The target was the ATP-dependent Clp protease adaptor protein ClpS from Gloeobacterales, and the starting design was a nanobody (VHH), numbered here sequentially along its chain.

Target sequence: MERLHPASTAISAPTKLPTRTPVDPVKTPEKTPLRWRDWVVRIWNDPFNKFEHVVESLVRHVPGMSEDMAWSVAWQAHREGVAATYQGPREVAELVCEKLVREGLMSDCCES

Starting nanobody: EVQLVESGGGLVQAGGSLRLSCVASGIIDRNGKRAWYRQPPGNERDWVATIKGDETKYADSVKGRFTVSRDNAKNTLYLQMNSLEPEDTATYYCWDNRGRIWGQGTLVTVSS

The two are predicted to dock like this:
């Protein structure tokens, strides 16, 4: 009940469901406007990176990424091992992935 | 593009040891970040160990039993796994900051 205020002060620890629902989503919407040709960029848990660096990298390089979303993504990667950061055309996903790897993040991209 | 090929997996009795190798094609960064992940059957891929420069970090579940190392002349990352337990059963994957993709992995099965 009191878990709405994590002890640490990171900007609100995400309270996303922990279970690795095998699903994600990326949720896999059954179809995207691009007929399943979207690509997804992920980041993987990596204790070498500080949370603040992960958040800054996401805001800087992922289109549309807000700081609040970036913190949620970083916490998801920490708790669940992996988190999606971007979904969209292949060429953009590859560029985003390259930039995140250049920041030292463990990132990959693949067709969704 | 860099390709990663993992090898060295197999069936081993609990308490035994295995050494995994990951050969990378292409030129790698001698001090770059490289890592091992594993995916237990039916579960998501979990981080195991990272080496960057001379620094290494390990997941708590493997500290003291696993050692990551590299041979830059052979573009090869190693994972020495000792005192194996049935919970170490998984497909093991390597990651390299230039690869950005996953190989097929190498299966390790630890029987009790």
């Amino acid at each position: 009940m009191e878990r709405l205020h994590p002890a640490s002060t990171a900007i609100s620890a995400p309270t996303k469901l922990p279970t690795r629902t095998p699903v994600d989503p990326v949720k896999t919407p059954e179809k995207t406007p691009l007929r399943w040709r979207d690509w997804v960029v992920r980041i993987w848990n990596d204790p070498f990176n500080k949370f603040e660096h992960v958040v800054e990298s996401l805001v800087r390089h992922v289109p549309g990424m807000s700081e609040d979303m970036a913190w949620s993504v970083a916490w998801q990667a920490h708790r669940e091992g992996v988190a999606a950061t971007y979904q969209g055309p292949r060429e953009v996903a590859e560029l985003v992935c390259e930039k995140l790897v250049r920041e030292g993040l463990m990132s990959d991209c693949c067709e969704s | 593009e860099v390709q990663l090929v993992e090898s060295g997996g197999g069936l081993v009795q609990a308490g035994g040891s295995l050494r995994l190798s990951c050969v990378a094609s292409g030129i790698i960064d001698r001090n770059g970040k490289r890592a091992w992940y594993r995916q237990p059957p039916g579960n998501e891929r979990d981080w195991v160990a990272t080496i960057k420069g001379d620094e290494t970090k390990y997941a708590d579940s493997v500290k003291g039993r696993f050692t990551v190392s590299r041979d830059n002349a052979k573009n090869t990352l190693y994972l020495q796994m000792n005192s194996l337990e049935p919970e170490d059963t998984a497909t093991y994957y390597c990651w390299d900051n230039r690869g950005r993709i996953w190989g097929q992995g190498t299966l390790v099965t630890v029987s009790s």

All structures and binding effects described here were computed, and would take experiments to confirm.

The nanobody sat across two target loops, N45 to N49 and G104 to M106. In CDR1, its K33 formed a salt bridge with target D46, hydrogen-bonded to the G104 backbone and lay against F48 and M106. Its CDR2 residues T50, K52, E55 and K57 gathered around target F48, with K57 also hydrogen-bonding to the P47 backbone. In CDR3, W95 met target M106 and R100 rested on the helix bearing C97, E98 and V101. The framework covered target W44 with Y37, R45 and W102.

## Candidate 1

K33R+K52R+K57P greatly reduced predicted binding relative to the starting design, the initial parent sequence. All three binder lysines had touched target F48, and the variant could not be placed reliably. Proline lacks both lysine's reach and its hydrogen-bond donors, which may have mattered at 57.

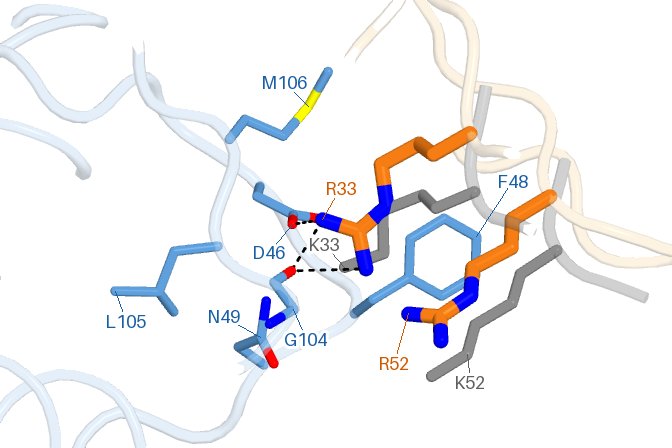
Binder K33R and K52R near target D46, F48 and M106, with old side chains gray, new ones orange and target residues blue. These views use one predicted model apiece and draw its polar contacts as dashes; the text goes by what most predictions agree on, which may be fewer bonds.

## Candidate 2

With K33R+K52L, the binder was expected to fall far short of the parent sequence. Arginine kept the charge facing target D46, while leucine removed a charge beside F48. No dependable pose emerged, leaving the responsible mutation unknown.

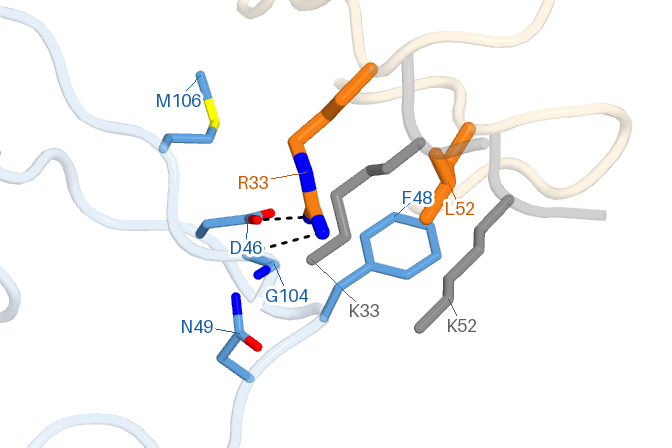
Binder K33R and K52L near target D46 and F48.

## Candidate 3

The modelled interaction suffered badly with T50N+T56V+R100H. Binder T50 had met target F48, T56 had only grazed it, and R100 had lain along the helix. The variant's placement was uncertain, so its contacts could not explain the loss.

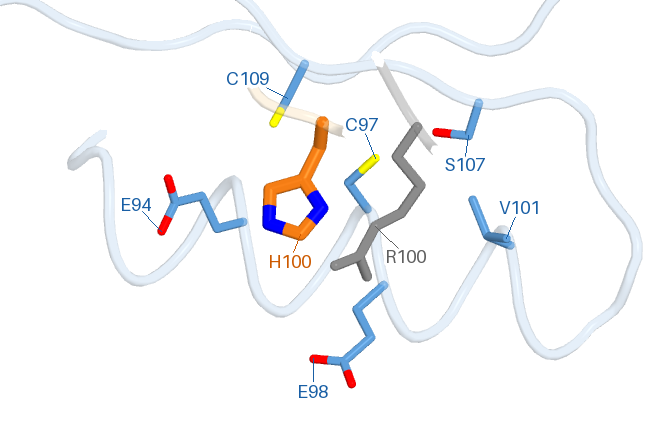
Binder R100H beside target C97, E98 and V101.

## Candidate 4

Under T50S+K57R+N97P, the predicted interface became weaker. Two mutations altered the binder's cover of target F48, and the third constrained CDR3 where N97 had brushed target V101. Serine may have offered F48 too little surface, but no trustworthy pose was available to show it.

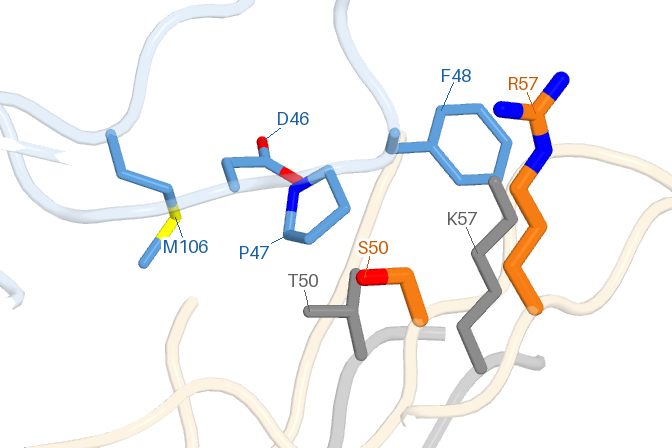
Binder K57R and T50S around target P47 and F48.

## Candidate 5

The computed verdict on A35K+T56S+R100S was strongly unfavorable. Binder A35 had sat against target M106, where a long, charged lysine would plausibly fit poorly. That remained an inference, since the variant lacked a settled pose and had also lost R100 from the helix.

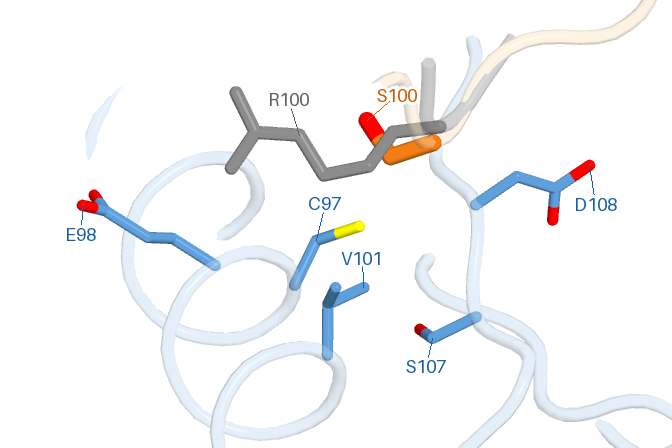
Binder R100S near target C97, E98 and V101, with the variant laid onto the earlier design's pose.

## Candidate 6

E55Q+R100K did essentially nothing to predicted binding, and the parent sequence stayed. Binder Q55 still touched target F48, and K100 still reached C97, E98 and V101. Similar side chains made the same contacts, suggesting that the negative charge at 55 was dispensable.

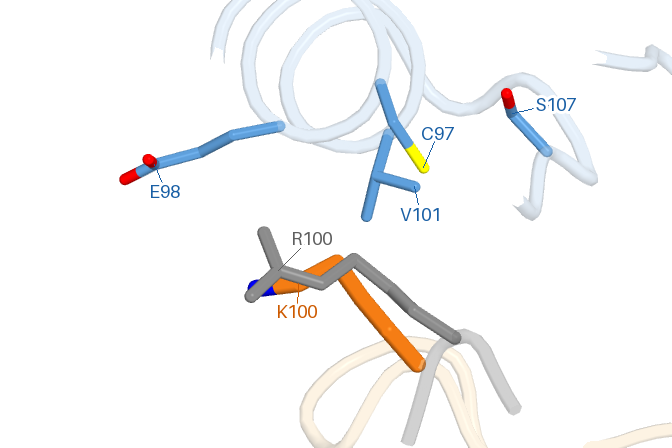
Binder R100K alongside target C97, E98 and V101.

## Candidate 7

Carrying K33S+W95F, the binder was predicted to track the parent sequence closely, and was not adopted. Serine gave up the salt bridge to target D46, the bond to G104 and the contact with F48, merely grazing M106. Binder F95 kept its contact with M106 and N97 gained one, perhaps offsetting those losses.

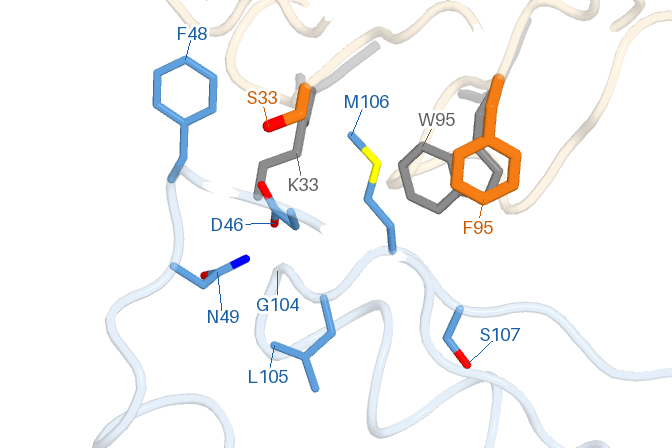
Binder K33S and W95F near target D46, G104 and M106.

## Candidate 8

The predicted interaction deteriorated sharply with K33Y+K57I+R100W. Three positively charged binder residues, facing target D46, P47 and the helix, became neutral, and the pose was unresolved. Since serine had been tolerated at 33, the ring's bulk was a likelier problem there than lost charge alone.

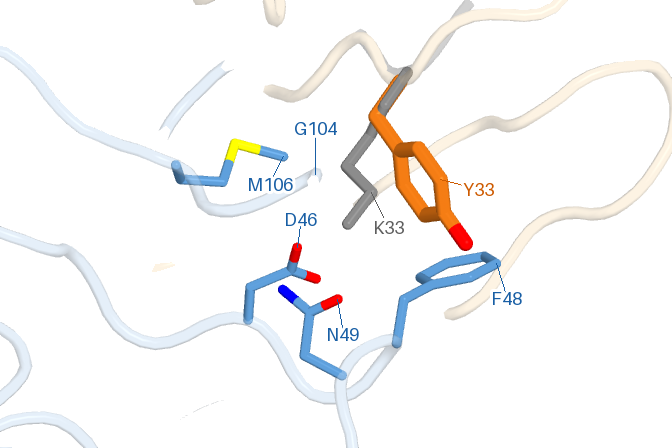
Binder K33Y near target D46, F48 and M106, with the variant laid onto the earlier design's pose.

## Candidate 9

K33Y+K57M+R100H also made the modelled interface much weaker. Different replacements at binder 57 and 100 did not restore a credible pose. This added suspicion that tyrosine crowded the space between target D46, F48 and M106, without isolating it.

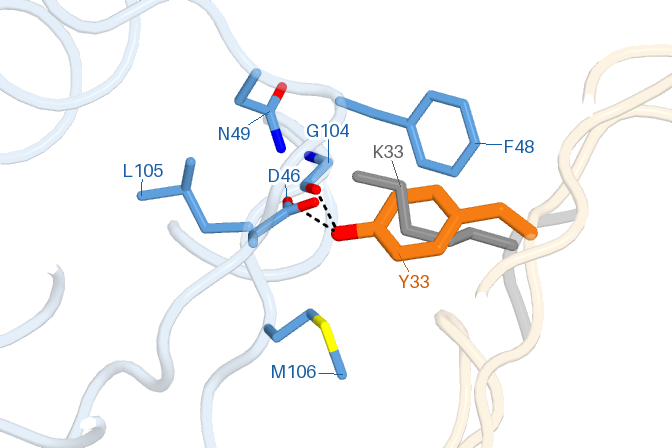
Binder K33Y among target D46, F48, G104 and M106.

## Candidate 10

The computed call on T50M+R100P was favorable, and it became the parent sequence. Where binder T50 had touched only target F48, methionine reached D46, P47 and F48, as a longer, flexible, nonpolar chain could. Position 100 left the helix, with proline meeting target D108. In the framework, binder E44 gained contact with target V82, and binder D46 hydrogen-bonded to target N45. Either mutation could have driven the gain.

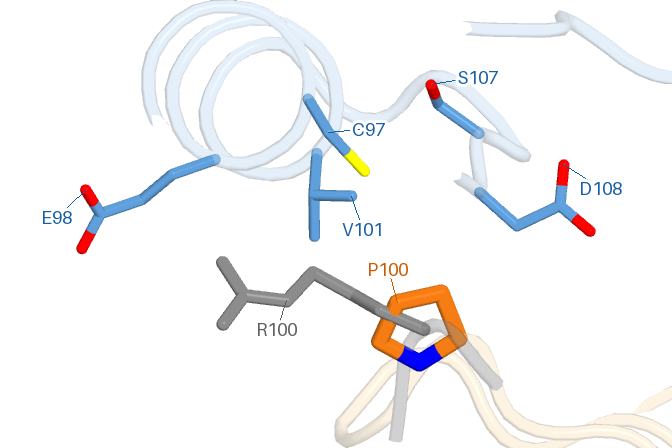
Binder R100P with target C97, E98, V101 and D108.

## Candidate 11

K33R+I51F+K57S reduced predicted binding. Binder R33 reproduced the lysine's contacts, showing that arginine could fit. However, F51 lost the isoleucine's faint contact with target F48, S57 lost the bond to the P47 backbone, and binder W95 came away from target S107 and D108. The cost probably lay in these scattered losses.

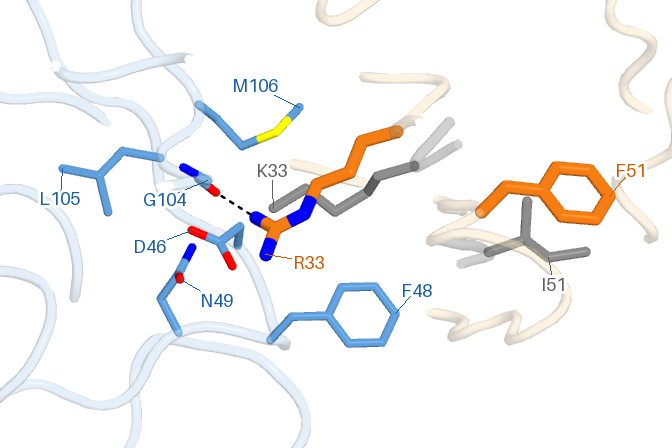
Binder K33R and I51F near target D46 and F48.

## Candidate 12

With E55W+K57F+W95T, the binder was expected to underperform the parent sequence severely. Two large rings replaced flexible chains beside target F48, while threonine replaced the tryptophan spanning M106 to D108. Crowding around F48 was plausible, though the pose was too doubtful to confirm it.

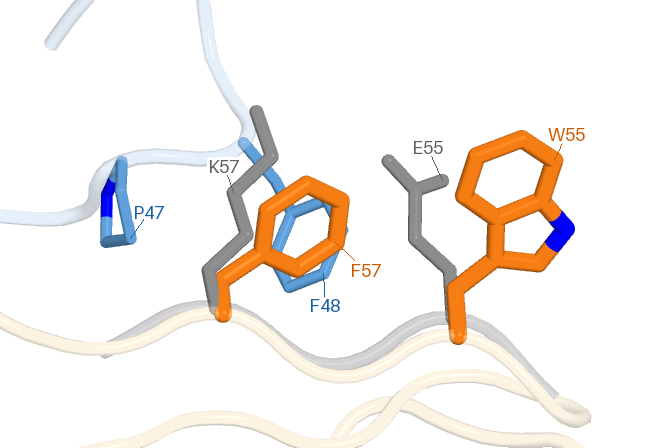
Binder K57F and E55W by target P47 and F48, with the variant laid onto the earlier design's pose.

## Candidate 13

The modelled interaction benefited from K57L+W95A+N97A, and all three were carried forward. Binder L57 lost the backbone hydrogen bond but kept nonpolar contact with target P47 and F48. A95 only skimmed M106, and A97, like the asparagine, lightly touched target V101, L105 and M106. These thinner contacts did not explain the gain, though removing tryptophan may have eased the fit.

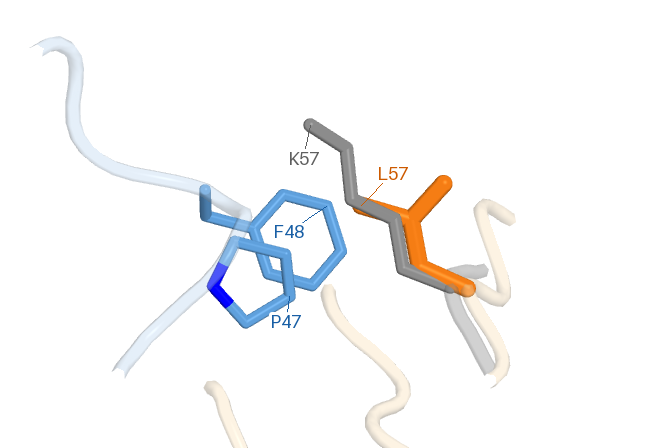
Binder K57L against target P47 and F48.

## Candidate 14

Under L57K+A95V, the predicted interface became far weaker. Lysine returned to target P47 and F48 without its hydrogen bond, and valine pressed on M106. Elsewhere, binder K33 lost target M106, Y37 lost W44, and W102 lost its bond to D108. The branched valine may have nudged the surfaces out of register.

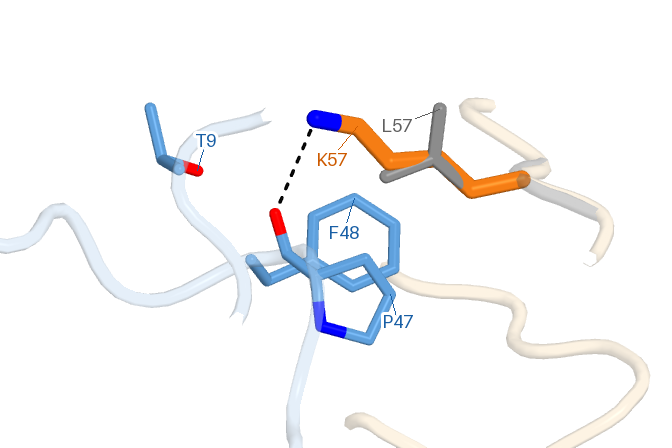
Binder L57K near target P47 and F48, with the old binder laid onto the new pose.

## Candidate 15

I51L+L57K+A97I was computed to be favorable and became the parent sequence. Binder L51 remained marginal to target F48, while K57 regained its bond to the P47 backbone. I97 turned glancing contacts into close ones with target V101, G104, L105 and M106, a largely nonpolar patch suited to isoleucine. Binder I101 also gained M106. Filling that patch probably helped, and lysine's success here pointed to A95V as the liability in candidate 14.

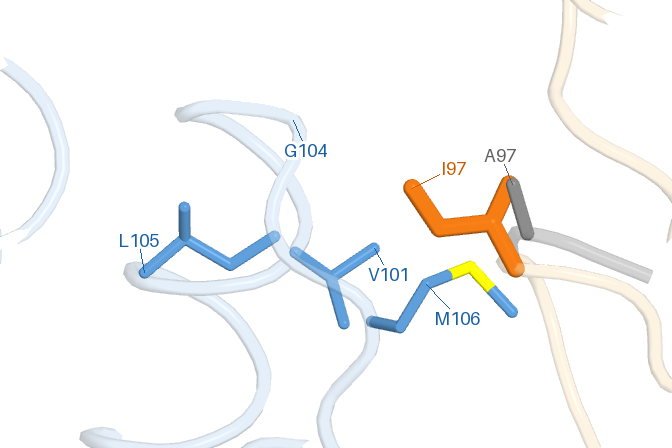
Binder A97I against target V101, G104, L105 and M106.

## Candidate 16

K33L+K57R cut predicted binding sharply. Leucine could supply neither the salt bridge to target D46 nor the side-chain bond to G104, and arginine put a broader group beside P47. The variant had no reliable placement, so the two effects could not be separated.

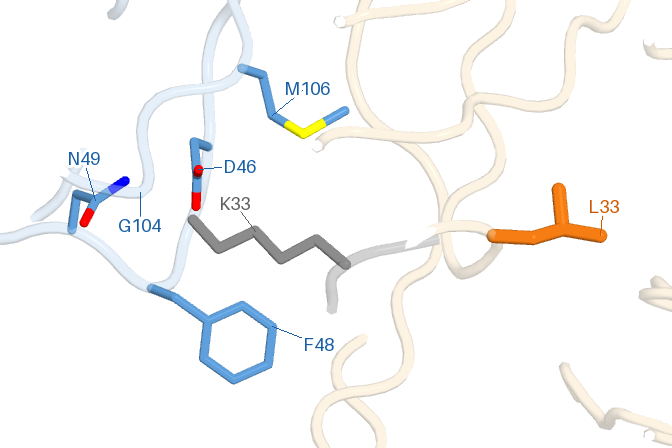
Binder K33L near target D46 and G104, with the variant laid onto the earlier design's pose.

## Candidate 17

With M50N+E55M+A95W, the binder was predicted to trail the parent sequence by a wide margin, and its pose was undetermined. Binder M50 had bridged target D46, P47, F48 and M106, a span that a short, polar asparagine was unlikely to cover. Tryptophan had fitted at 95 earlier, but might have competed with the newer I97 for room near M106.

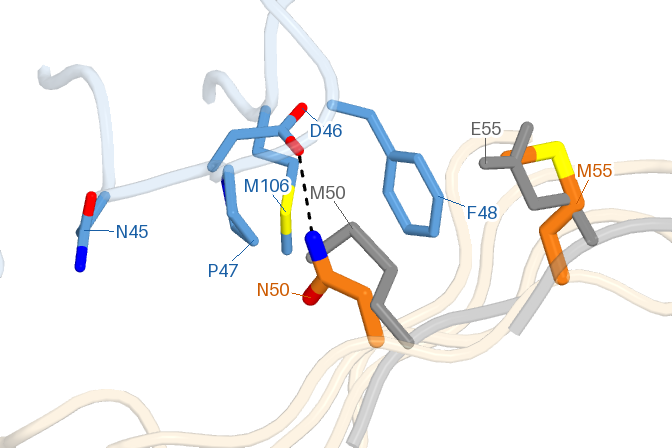
Binder M50N and E55M near target D46, P47 and F48.

## Candidate 18

The computed interaction suffered heavily with K33E+E55T+A95V. Glutamate put a negative charge where the binder had paired with target D46, making repulsion likely. The variant also shortened a side chain at F48 and repeated the suspect valine, and no convincing pose distinguished these effects.

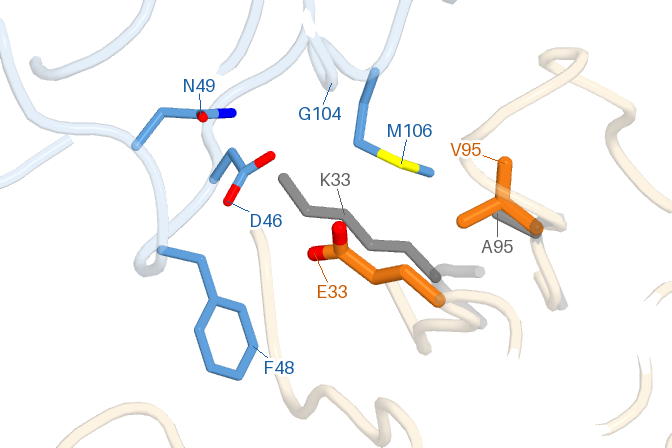
Binder K33E near target D46, with A95V also shown and the variant laid onto the earlier design's pose.

## Candidate 19

Under E55P+I97V+I101V, the modelled interface became much weaker. Binder P55 scarcely reached target F48, V97 kept only M106, and V101 lost steady contact with M106 and D108. Binder P100 picked up target S107, evidently too little to compensate. Each valine was just one carbon short of isoleucine, suggesting that reach mattered.

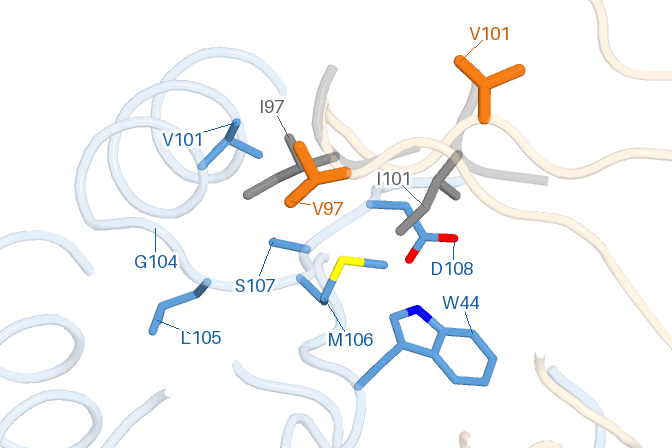
Binder I97V and I101V near target V101, M106 and D108.

## What the predictions favored

Candidate 15 was the best design overall, with far better predicted binding than the start and a confidently modelled interface. It carried T50M+I51L+W95A+N97I+R100P.

Final nanobody: EVQLVESGGGLVQAGGSLRLSCVASGIIDRNGKRAWYRQPPGNERDWVAMLKGDETKYADSVKGRFTVSRDNAKNTLYLQMNSLEPEDTATYYCADIRGPIWGQGTLVTVSS

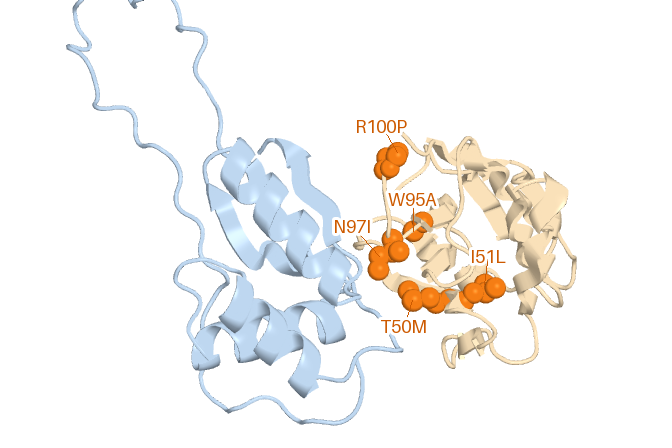
The final complex, with the target pale blue, the binder pale orange and side chains differing from the start as orange spheres.

The predictions favored nonpolar reach around target F48 and M106. Methionine at binder 50 spanned both loops, isoleucine at 97 covered the patch from target V101 to M106, and isoleucine at 101 met M106 and D108. Alanine at 95 and proline at 100 accompanied these gains, although no mutation was tested alone.

Lysine suited binder 33, pairing with target D46 and the G104 backbone, though serine was tolerated alongside W95F. Position 57 took lysine or leucine against target P47 and F48, with K52 and E55 completing the rim. The framework, left unchanged, held target W44 through Y37, R45 and W102, and hydrogen-bonded to N45 and D108.

With the caution that all came in combinations, the predictions argued against tyrosine, leucine or glutamate at binder 33, lysine at 35, serine or asparagine at 50, large rings at 55 and 57, valine or threonine at 95, and shortening the isoleucines at 97 and 101.